# Nanobody variants against the mRNA interferase MqsR

MqsR is an mRNA interferase, the RNA-cleaving toxin of a bacterial toxin-antitoxin pair. The site considered here combines helical surfaces with a short strand and a loop.

Target sequence: MEKGTPHCKLPALKALVHAGQVRATYSALSGAAALGLDFSAMVEIVLALTPRDFHKSMTTHADHRIWQDVYCPVTAMGAVYLKLTVLDGVLIVSFKEL

Starting nanobody: QLQLVESGGGLVQPGGSLRLSCEASGSTSNIFMTAWYRQAPGKQRELVAWILRSGSTDYADSVKGRFTISRDNAKNTVYLQMNSLRPEDTAIYYCAAIKLGYSYASLHWGKGTPVTVSS

Co-folded model of the target and the binder:
């Protein structure tokens, strides 16, 4: 399923990051590394997100009750596809060149 | 392990100033963010100000224009300059740091330093 509004609003998302509740998958780390970015750079990009960067929200194949928010911010390394979910903290699921 | 030690708290009159210090020791590499929190009696702990490894800073609305966070990397110390203090700034002030590992973050707390703003 998809929807045109964020499942987790940015202020709530960023509050979790400020509380240290943030992690990344191996896939996200690999995608960021291809752009010369590490986990710290990814977290800074998340903190810099604005509502205009929002693209869509979608459910996972494995569990349609779990929503993932997709953002497409323009960074110093170009436009990126950033997918994250809020499930017991922020998980950066995908991070790659757009 | 990372240790955070706050200092500089005390009693001050309304309109006065204090500078809090948070000295980090031990495992200080990979600190991504250092922040000041405060907790007044009977209230929830609130985020006051933070500084990222990149040097970027931000503040809670209640303290903007009065408080300034800064960092001295040579001393592994983060400061909170508190000006124009008000009775509502009375709280225990906590230093906190976020360390980033390869794929996760951890939050570390100091023990706190009390600040009382009173006539």
């Amino acid at each position: 399923m998809e929807k045109g509004t964020p499942h987790c609003k940015l202020p709530a998302l960023k509050a979790l990051v400020h509380a240290g509740q943030v992690r990344a998958t191996y896939s996200a780390l690999s995608g960021a590394a291809a752009l010369g970015l590490d986990f710290s750079a990814m977290v800074e990009i998340v903190l810099a997100l604005t509502p205009r960067d929002f693209h869509k929200s979608m459910t996972t194949h494995a569990d349609h009750r779990i929503w993932q928010d997709v953002y497409c911010p323009v960074t110093a390394m170009g436009a990126v596809y950033l997918k994250l979910t809020v499930l017991d903290g922020v998980l950066i699921v995908s991070f790659k060149e757009l | 392990q990372l240790q955070l030690v706050e200092s500089g708290g005390g009693l001050v009159q309304p309109g006065g100033s204090l500078r809090l210090s948070c000295e980090a020791s031990g495992s200080t590499s990979n600190i991504f963010m250092t922040a000041w929190y405060r907790q007044a009696p009977g209230k929830q702990r609130e985020l006051v100000a933070w500084i990222l490894r990149s040097g970027s800073t931000d503040y809670a609305d209640s303290v903007k224009g009065r408080f300034t966070i800064s960092r001295d990397n040579a001393k592994n110390t983060v400061y909170l300059q508190m000006n124009s203090l008000r009775p509502e700034d009375t709280a225990i002030y906590y230093c906190a740091a976020i360390k980033l590992g390869y794929s996760y973050a951890s939050l570390h707390w100091g023990k706190g330093t009390p600040v009382t703003v009173s006539s």

Numbering runs sequentially along each chain, without an antibody scheme. On the target, helices supplied Val17, His18, Ala19, Tyr26, Leu29, Phe39, Ser40, Val43, Glu44 and Leu47, the strand supplied Val22, Arg23 and Ala24, and the loop supplied Gly20. The nanobody met them with its three binding loops, CDR1 to CDR3, and part of its framework.

All structures and outcomes here come from computation rather than measurement. Each design was made from, and compared with, the best one so far, called the reference.

1. The predicted effect of M33E on binding was strongly favorable. In the binder's CDR1, Met33 had rested against target His18, and Glu33 kept that contact while adding a hydrogen bond to it. A histidine ring has polar nitrogens, so it plausibly suited a polar neighbor better than a greasy one. This design became the reference.

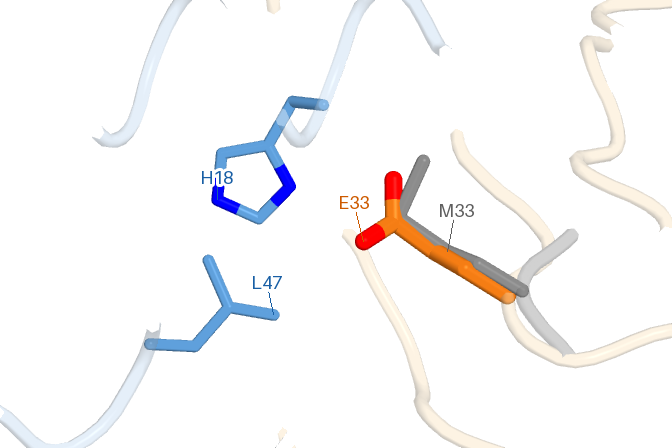
M33E beside target His18 and Leu47, with the old side chain in gray, the new one in orange and target residues in blue. Here and below, any dashes link polar atoms that lie close in one sampled model; a bond that most other predictions lack is treated as absent in the text.

2. Computed scoring placed I98Y far below the reference. Ile98, in CDR3, had fitted against target His18 and Gly20, whereas the tyrosine variant could not be placed with confidence. The large ring probably needed more room than this spot offered, and Ile98 stayed.

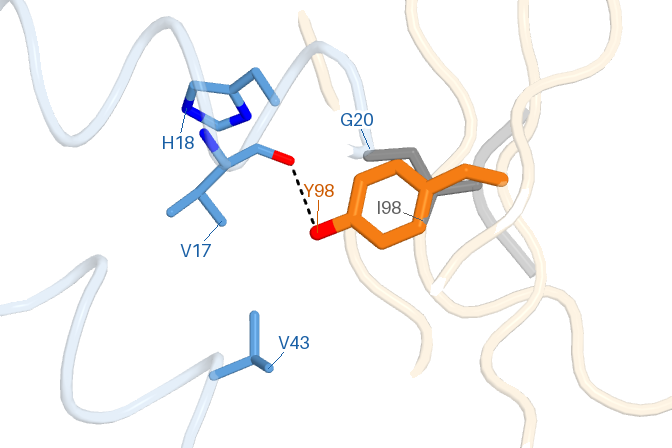
I98Y with target Val17, His18, Gly20 and Val43.

3. With Y104K, the nanobody was expected to bind about equally well. Tyr104 in CDR3 had only grazed target Val22, Arg23 and Phe39, while the lysine lay against Arg23. Any gain in packing may have been offset by bringing positive charges together. The change was not kept.

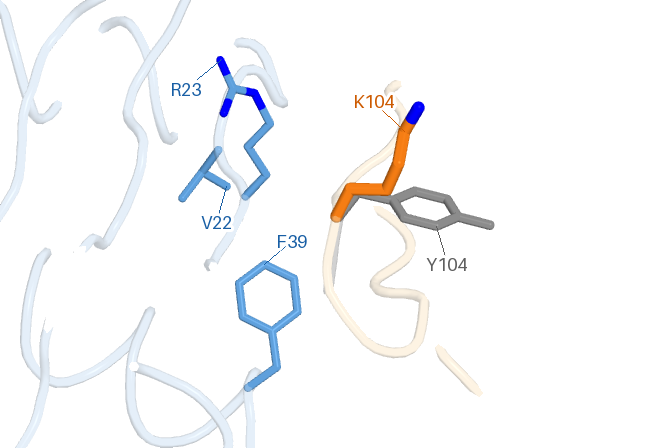
Y104K near target Val22, Arg23 and Phe39.

4. The modelled effect of T57I was neutral. Neither threonine nor isoleucine at this CDR2 position made lasting contact with the target, which likely explains why trading a hydroxyl for more hydrocarbon mattered little. The reference stood.

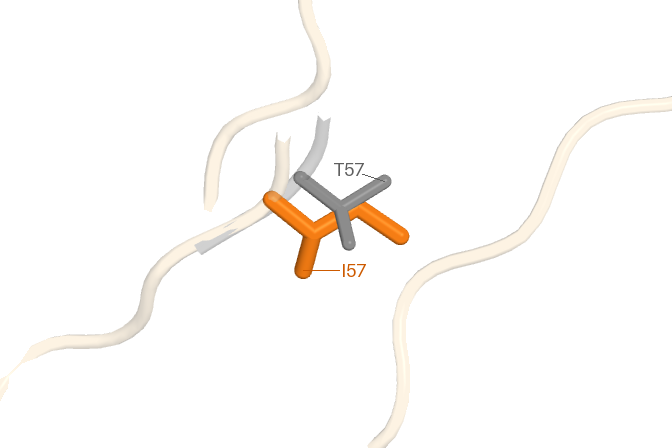
T57I, with no target residue close enough to be drawn.

5. E33L ranked below the reference in predicted binding. The binder's Glu33 had both touched and hydrogen-bonded to target His18, but leucine merely brushed target His18 and Leu47. Like the earlier methionine, it suggested that a hydrophobic side chain was a poor match here. Glu33 was retained.

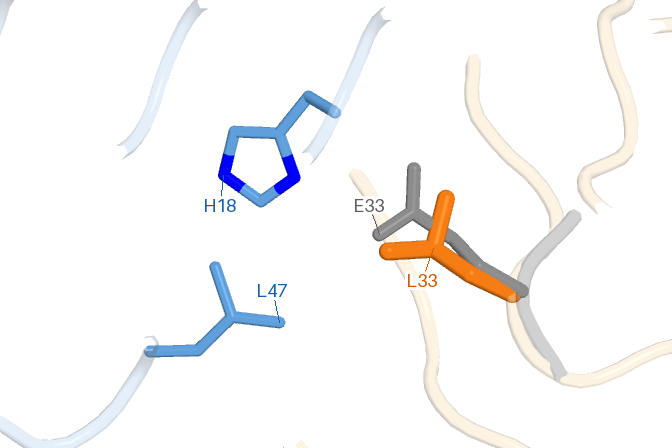
E33L beside target His18 and Leu47.

6. With S54D, binding was predicted to be much weaker. Ser54 in CDR2 had formed a hydrogen bond with target Glu44, and aspartate instead put a negative charge next to that carboxylate, making repulsion the likely cause. The binder's Leu52 also lost its contact with Glu44, although its Leu100 gained one with target Val43. Serine stayed.

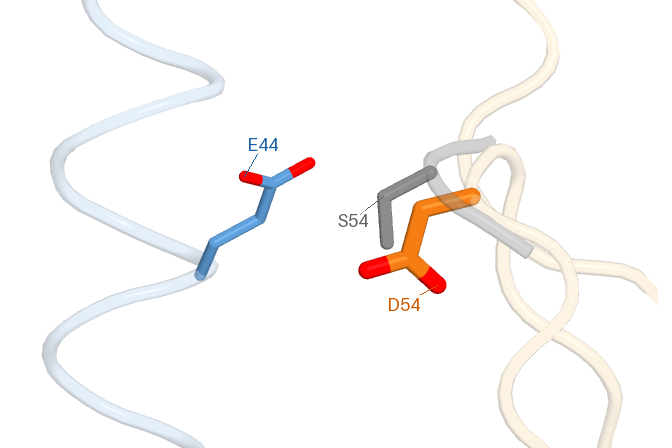
S54D next to target Glu44.

7. The combined effect of E33S and Y104T was computed to be neutral. Binder Ser33 made no persistent target contact, Thr104 skimmed the same residues as the tyrosine had, and the binder's Arg53 lost a hydrogen bond to target Ser40. The contacts do not explain why these losses were tolerated. Perhaps being polar mattered more at position 33 than bonding to target His18, though neither change was tested alone. Neither was kept.

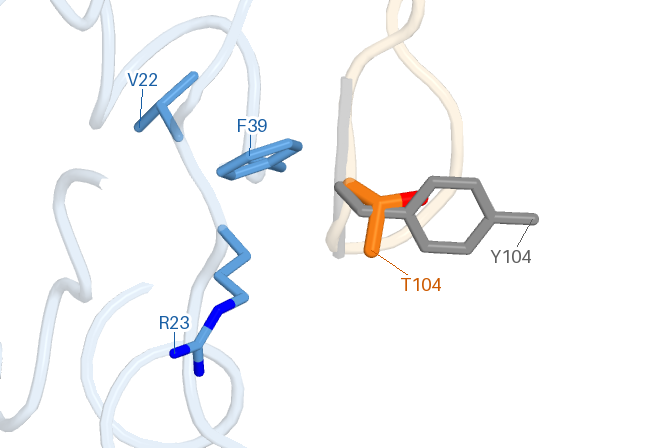
Y104T near target Val22, Arg23 and Phe39.

8. The prediction put F32S far below the reference. Phe32 in CDR1 had spread across target Ser40, Val43, Glu44 and Leu47, and with serine no reliable binding arrangement emerged. A small hydroxyl side chain presumably could not replace an aromatic ring covering that helical face, so Phe32 remained.

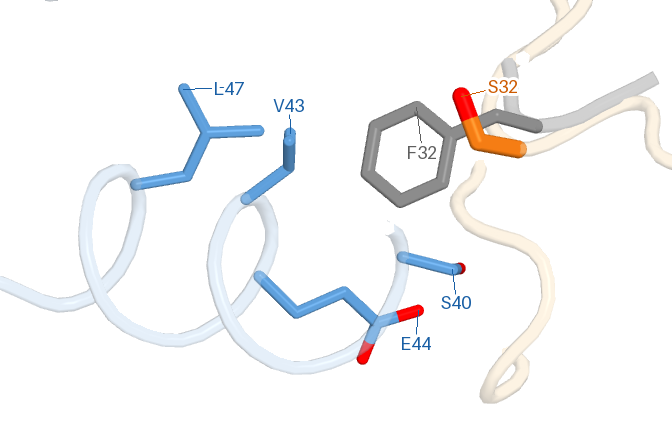
F32S with target Ser40, Val43, Glu44 and Leu47.

9. A nanobody carrying L107W was expected to bind far worse. Leu107 in CDR3 had sat against target Ala19, a modest nonpolar contact. The tryptophan variant's placement was uncertain, so crowding by its bulky double ring is only a plausible explanation. Leucine was kept.

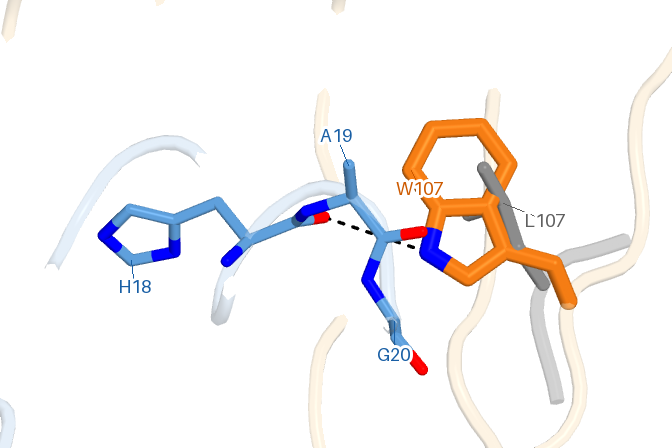
L107W beside target His18, Ala19 and Gly20.

10. Together, L52F and G101F had a strongly detrimental effect on predicted binding. In CDR2, Leu52 had contacted target Glu44 and Leu47, whereas Phe52 lay against target His18 and Leu47, and the hydrogen bond from binder Ser54 to Glu44 disappeared. CDR3 position 101 only grazed target Phe39, before and after. The disturbance in CDR2 may have been responsible, but the changes were not separated, and both were dropped.

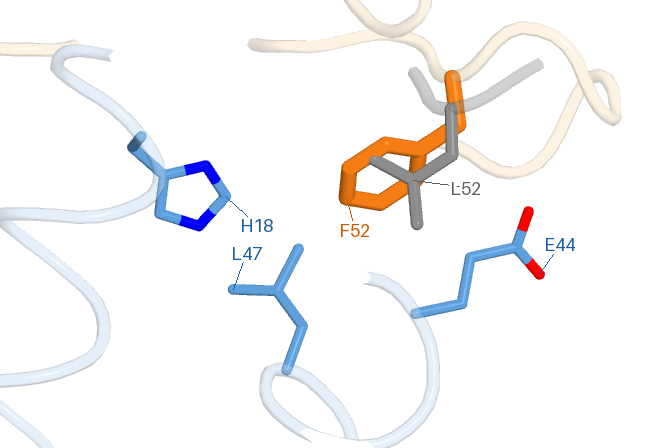
L52F with target His18, Glu44 and Leu47.

11. Computed scoring put S54E with Y104F far below the reference. Binder Glu54 lost the serine's hydrogen bond to target Glu44 and hardly touched it, and the binder's Leu52 lost contact with it too. Phe104, meanwhile, settled against target Arg23. The result echoed S54D and fitted the idea that an acid is unwelcome near Glu44, although a cost from Y104F could not be excluded. Neither change was retained.

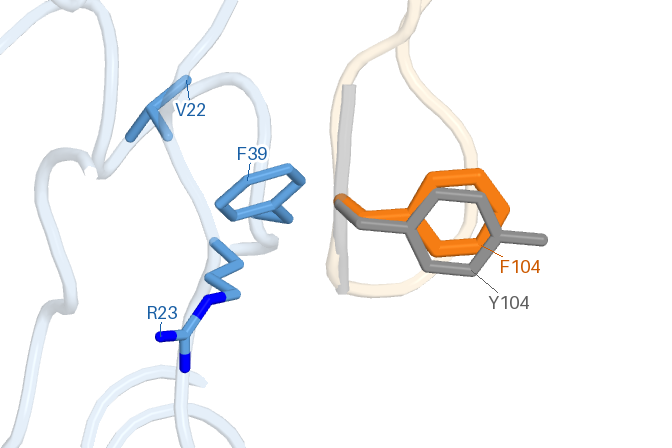
Y104F near target Val22, Arg23 and Phe39.

12. With L100E, the nanobody was predicted to bind much less well. Leu100 in CDR3 had nestled against target Phe39 and Ser40, and the glutamate variant gave no trustworthy model of the complex. Burying a charge beside a phenyl ring means stripping away water for little return, which may account for the result. Leu100 stayed.

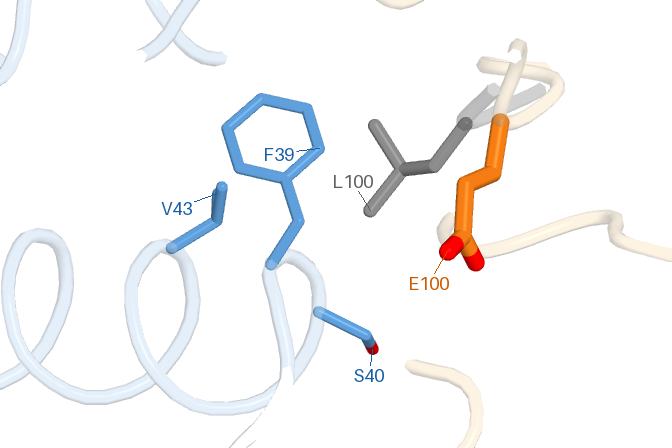
L100E laid onto the earlier design's pose, with target Phe39, Ser40 and Val43.

13. The modelled effect of S103G was favorable. This CDR3 position hydrogen-bonded to target Ala24 backbone to backbone, an interaction that needs no side chain, and glycine preserved it. The binder's Ala105 lost its own backbone bond to target Val22, so the contacts do not explain the gain. Glycine's flexibility may have let the loop sit more comfortably. This design, carrying M33E and S103G, became the reference.

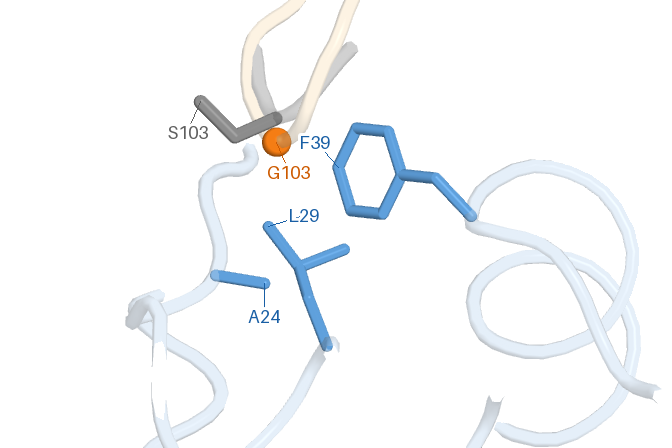
S103G with target Ala24, Leu29 and Phe39.

14. L100F with G103S ranked far below the reference in predicted binding. Binder Phe100 kept the contacts with target Phe39 and Ser40 and reached Val43 as well. Ser103 held the backbone bond to target Ala24, and the one between binder Ala105 and target Val22 returned. More contacts thus did not mean a better design. Giving up Gly103 probably cost something, and the larger ring may have added strain. Both changes were discarded.

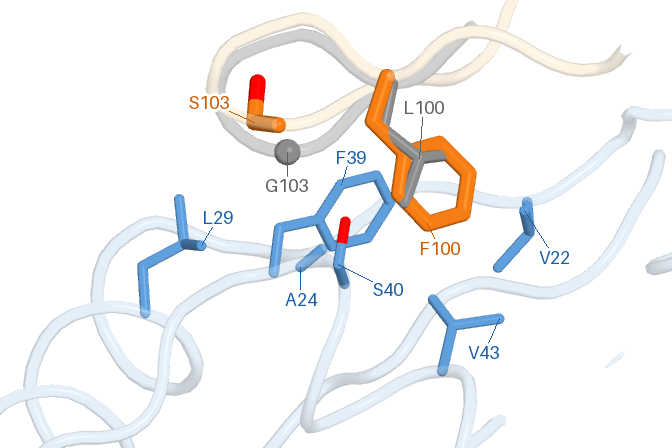
L100F and G103S with target Val22, Ala24, Leu29, Phe39, Ser40 and Val43.

15. With S54F, weaker binding was expected. The binder's phenylalanine leaned on target Glu44 but could not supply the hydrogen bond that serine had made. A nonpolar ring was likely a poorer partner for a carboxylate than a hydroxyl, and Ser54 remained.

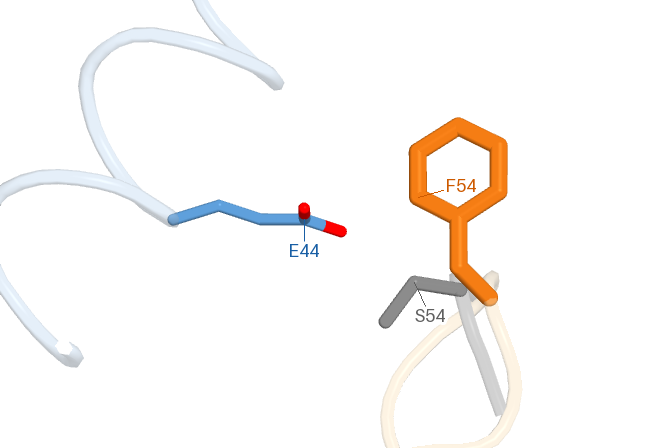
S54F next to target Glu44.

16. The predicted effect of L100N with G103Y was strongly detrimental. Binder Asn100 still touched target Phe39 and now hydrogen-bonded to Ser40. Tyr103 kept the backbone bond to target Ala24 and added contact with Leu29, while binder Ala105 regained its bond to target Val22. Losing leucine's nonpolar surface, glycine's freedom or both may have outweighed these additions. The reference was unchanged.

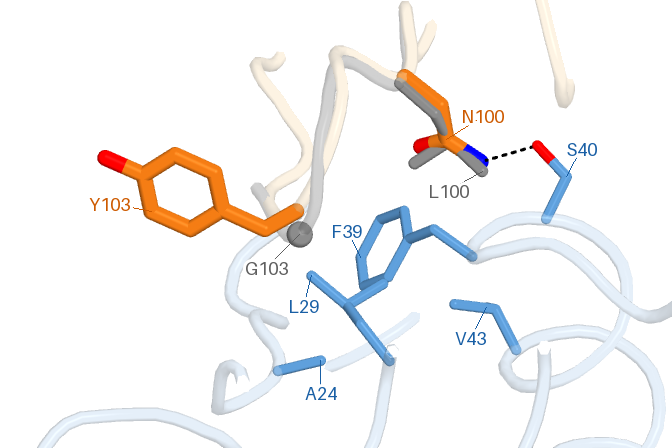
G103Y and L100N with target Ala24, Leu29, Phe39, Ser40 and Val43.

17. The computation placed S56R about level with the reference. Ser56 in CDR2 had no stable partner on the target, whereas arginine formed a salt bridge with target Glu44. Such a bridge can cost as much in lost hydration and side-chain freedom as it returns, which may have happened here. The change was not carried forward.

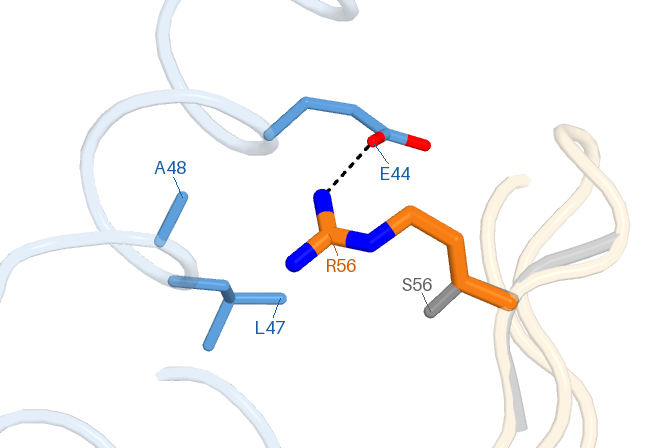
S56R near target Glu44, Leu47 and Ala48.

18. With E33I and L107V, the nanobody was expected to bind far worse. Binder Ile33 lost the hydrogen bond to target His18 and only skimmed that area, and the shorter Val107 scarcely reached target Ala19 and Gly20. Elsewhere, the binder's Phe32, Ser54 and Ile98 lost their respective interactions with target Leu47, Glu44 and His18, though its Leu100 gained contact with target Val43. This suggested a broad loosening that could not be assigned to either change alone. Both were dropped.

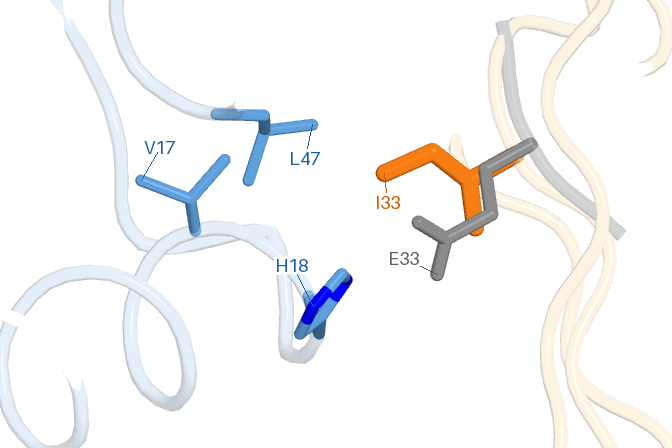
E33I beside target Val17, His18 and Leu47.

19. The joint effect of I98V and G101Y on predicted binding was favorable. The binder's smaller Val98 stayed against target Gly20 but gave up His18, and Tyr101, like the glycine before it, only brushed target Phe39. Binder Leu100 gained contact with target Val43, while framework Tyr37 lost its hydrogen bond to the backbone of target His18. CDR3 may have settled into a better fit, but the contacts give no clear reason and neither change can take the credit alone. Both were kept.

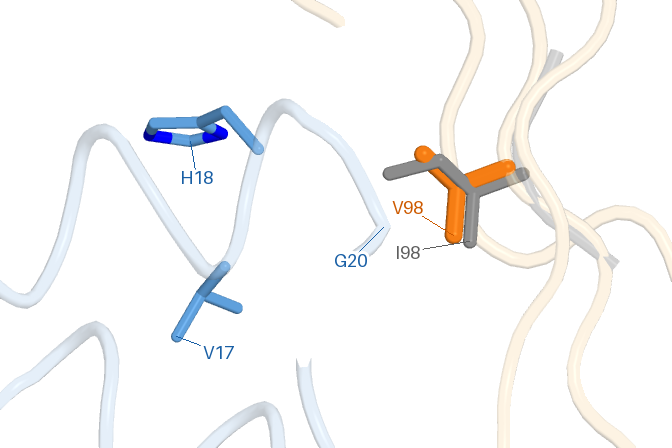
I98V with target Val17, His18 and Gly20.

Design 19 was the best overall. It carried M33E, I98V, G101Y and S103G, ranked far above the starting nanobody in predicted binding, and had a confidently modelled interface.

Final nanobody: QLQLVESGGGLVQPGGSLRLSCEASGSTSNIFETAWYRQAPGKQRELVAWILRSGSTDYADSVKGRFTISRDNAKNTVYLQMNSLRPEDTAIYYCAAVKLYYGYASLHWGKGTPVTVSS

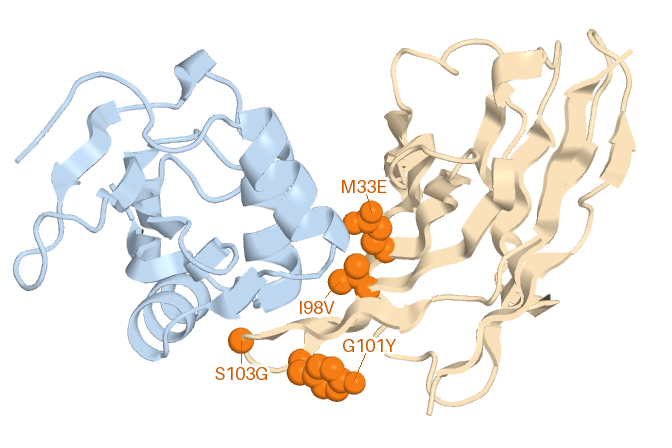
The whole final complex, with the target in pale blue, the binder in pale orange and side chains that differ from the start as orange spheres.

Against this site, the predictions favor nonpolar side chains of the proper size on the helical face running from target Phe39 to Leu47, supplied by the binder's Phe32, Leu52 and Leu100. Around target His18, they favor a polar residue at binder position 33, with glutamate the best supported, alongside packing from the binder's Trp50 and its own Leu47. Opposite target Glu44, they favor a small, neutral hydrogen-bond donor such as Ser54.

In CDR3, the predictions favor moderate aliphatic residues: valine or isoleucine at 98 against target Gly20, and leucine at 107 against target Ala19. They also favor glycine at 103, whose backbone bonds to target Ala24. The binder's Tyr102, on target Tyr26 and Leu29, and Ala105, on target Gly20, completed the interface but were never varied. Binder positions 56, 57 and 104 appeared tolerant.

The predictions argue against acids at binder position 54, large rings at 98 or 107, hydrophobic residues at 33, an acid at 100 and the loss of the ring at 32. They also caution against chasing extra contacts, since a new salt bridge or hydrogen bond did not reliably improve modelled binding.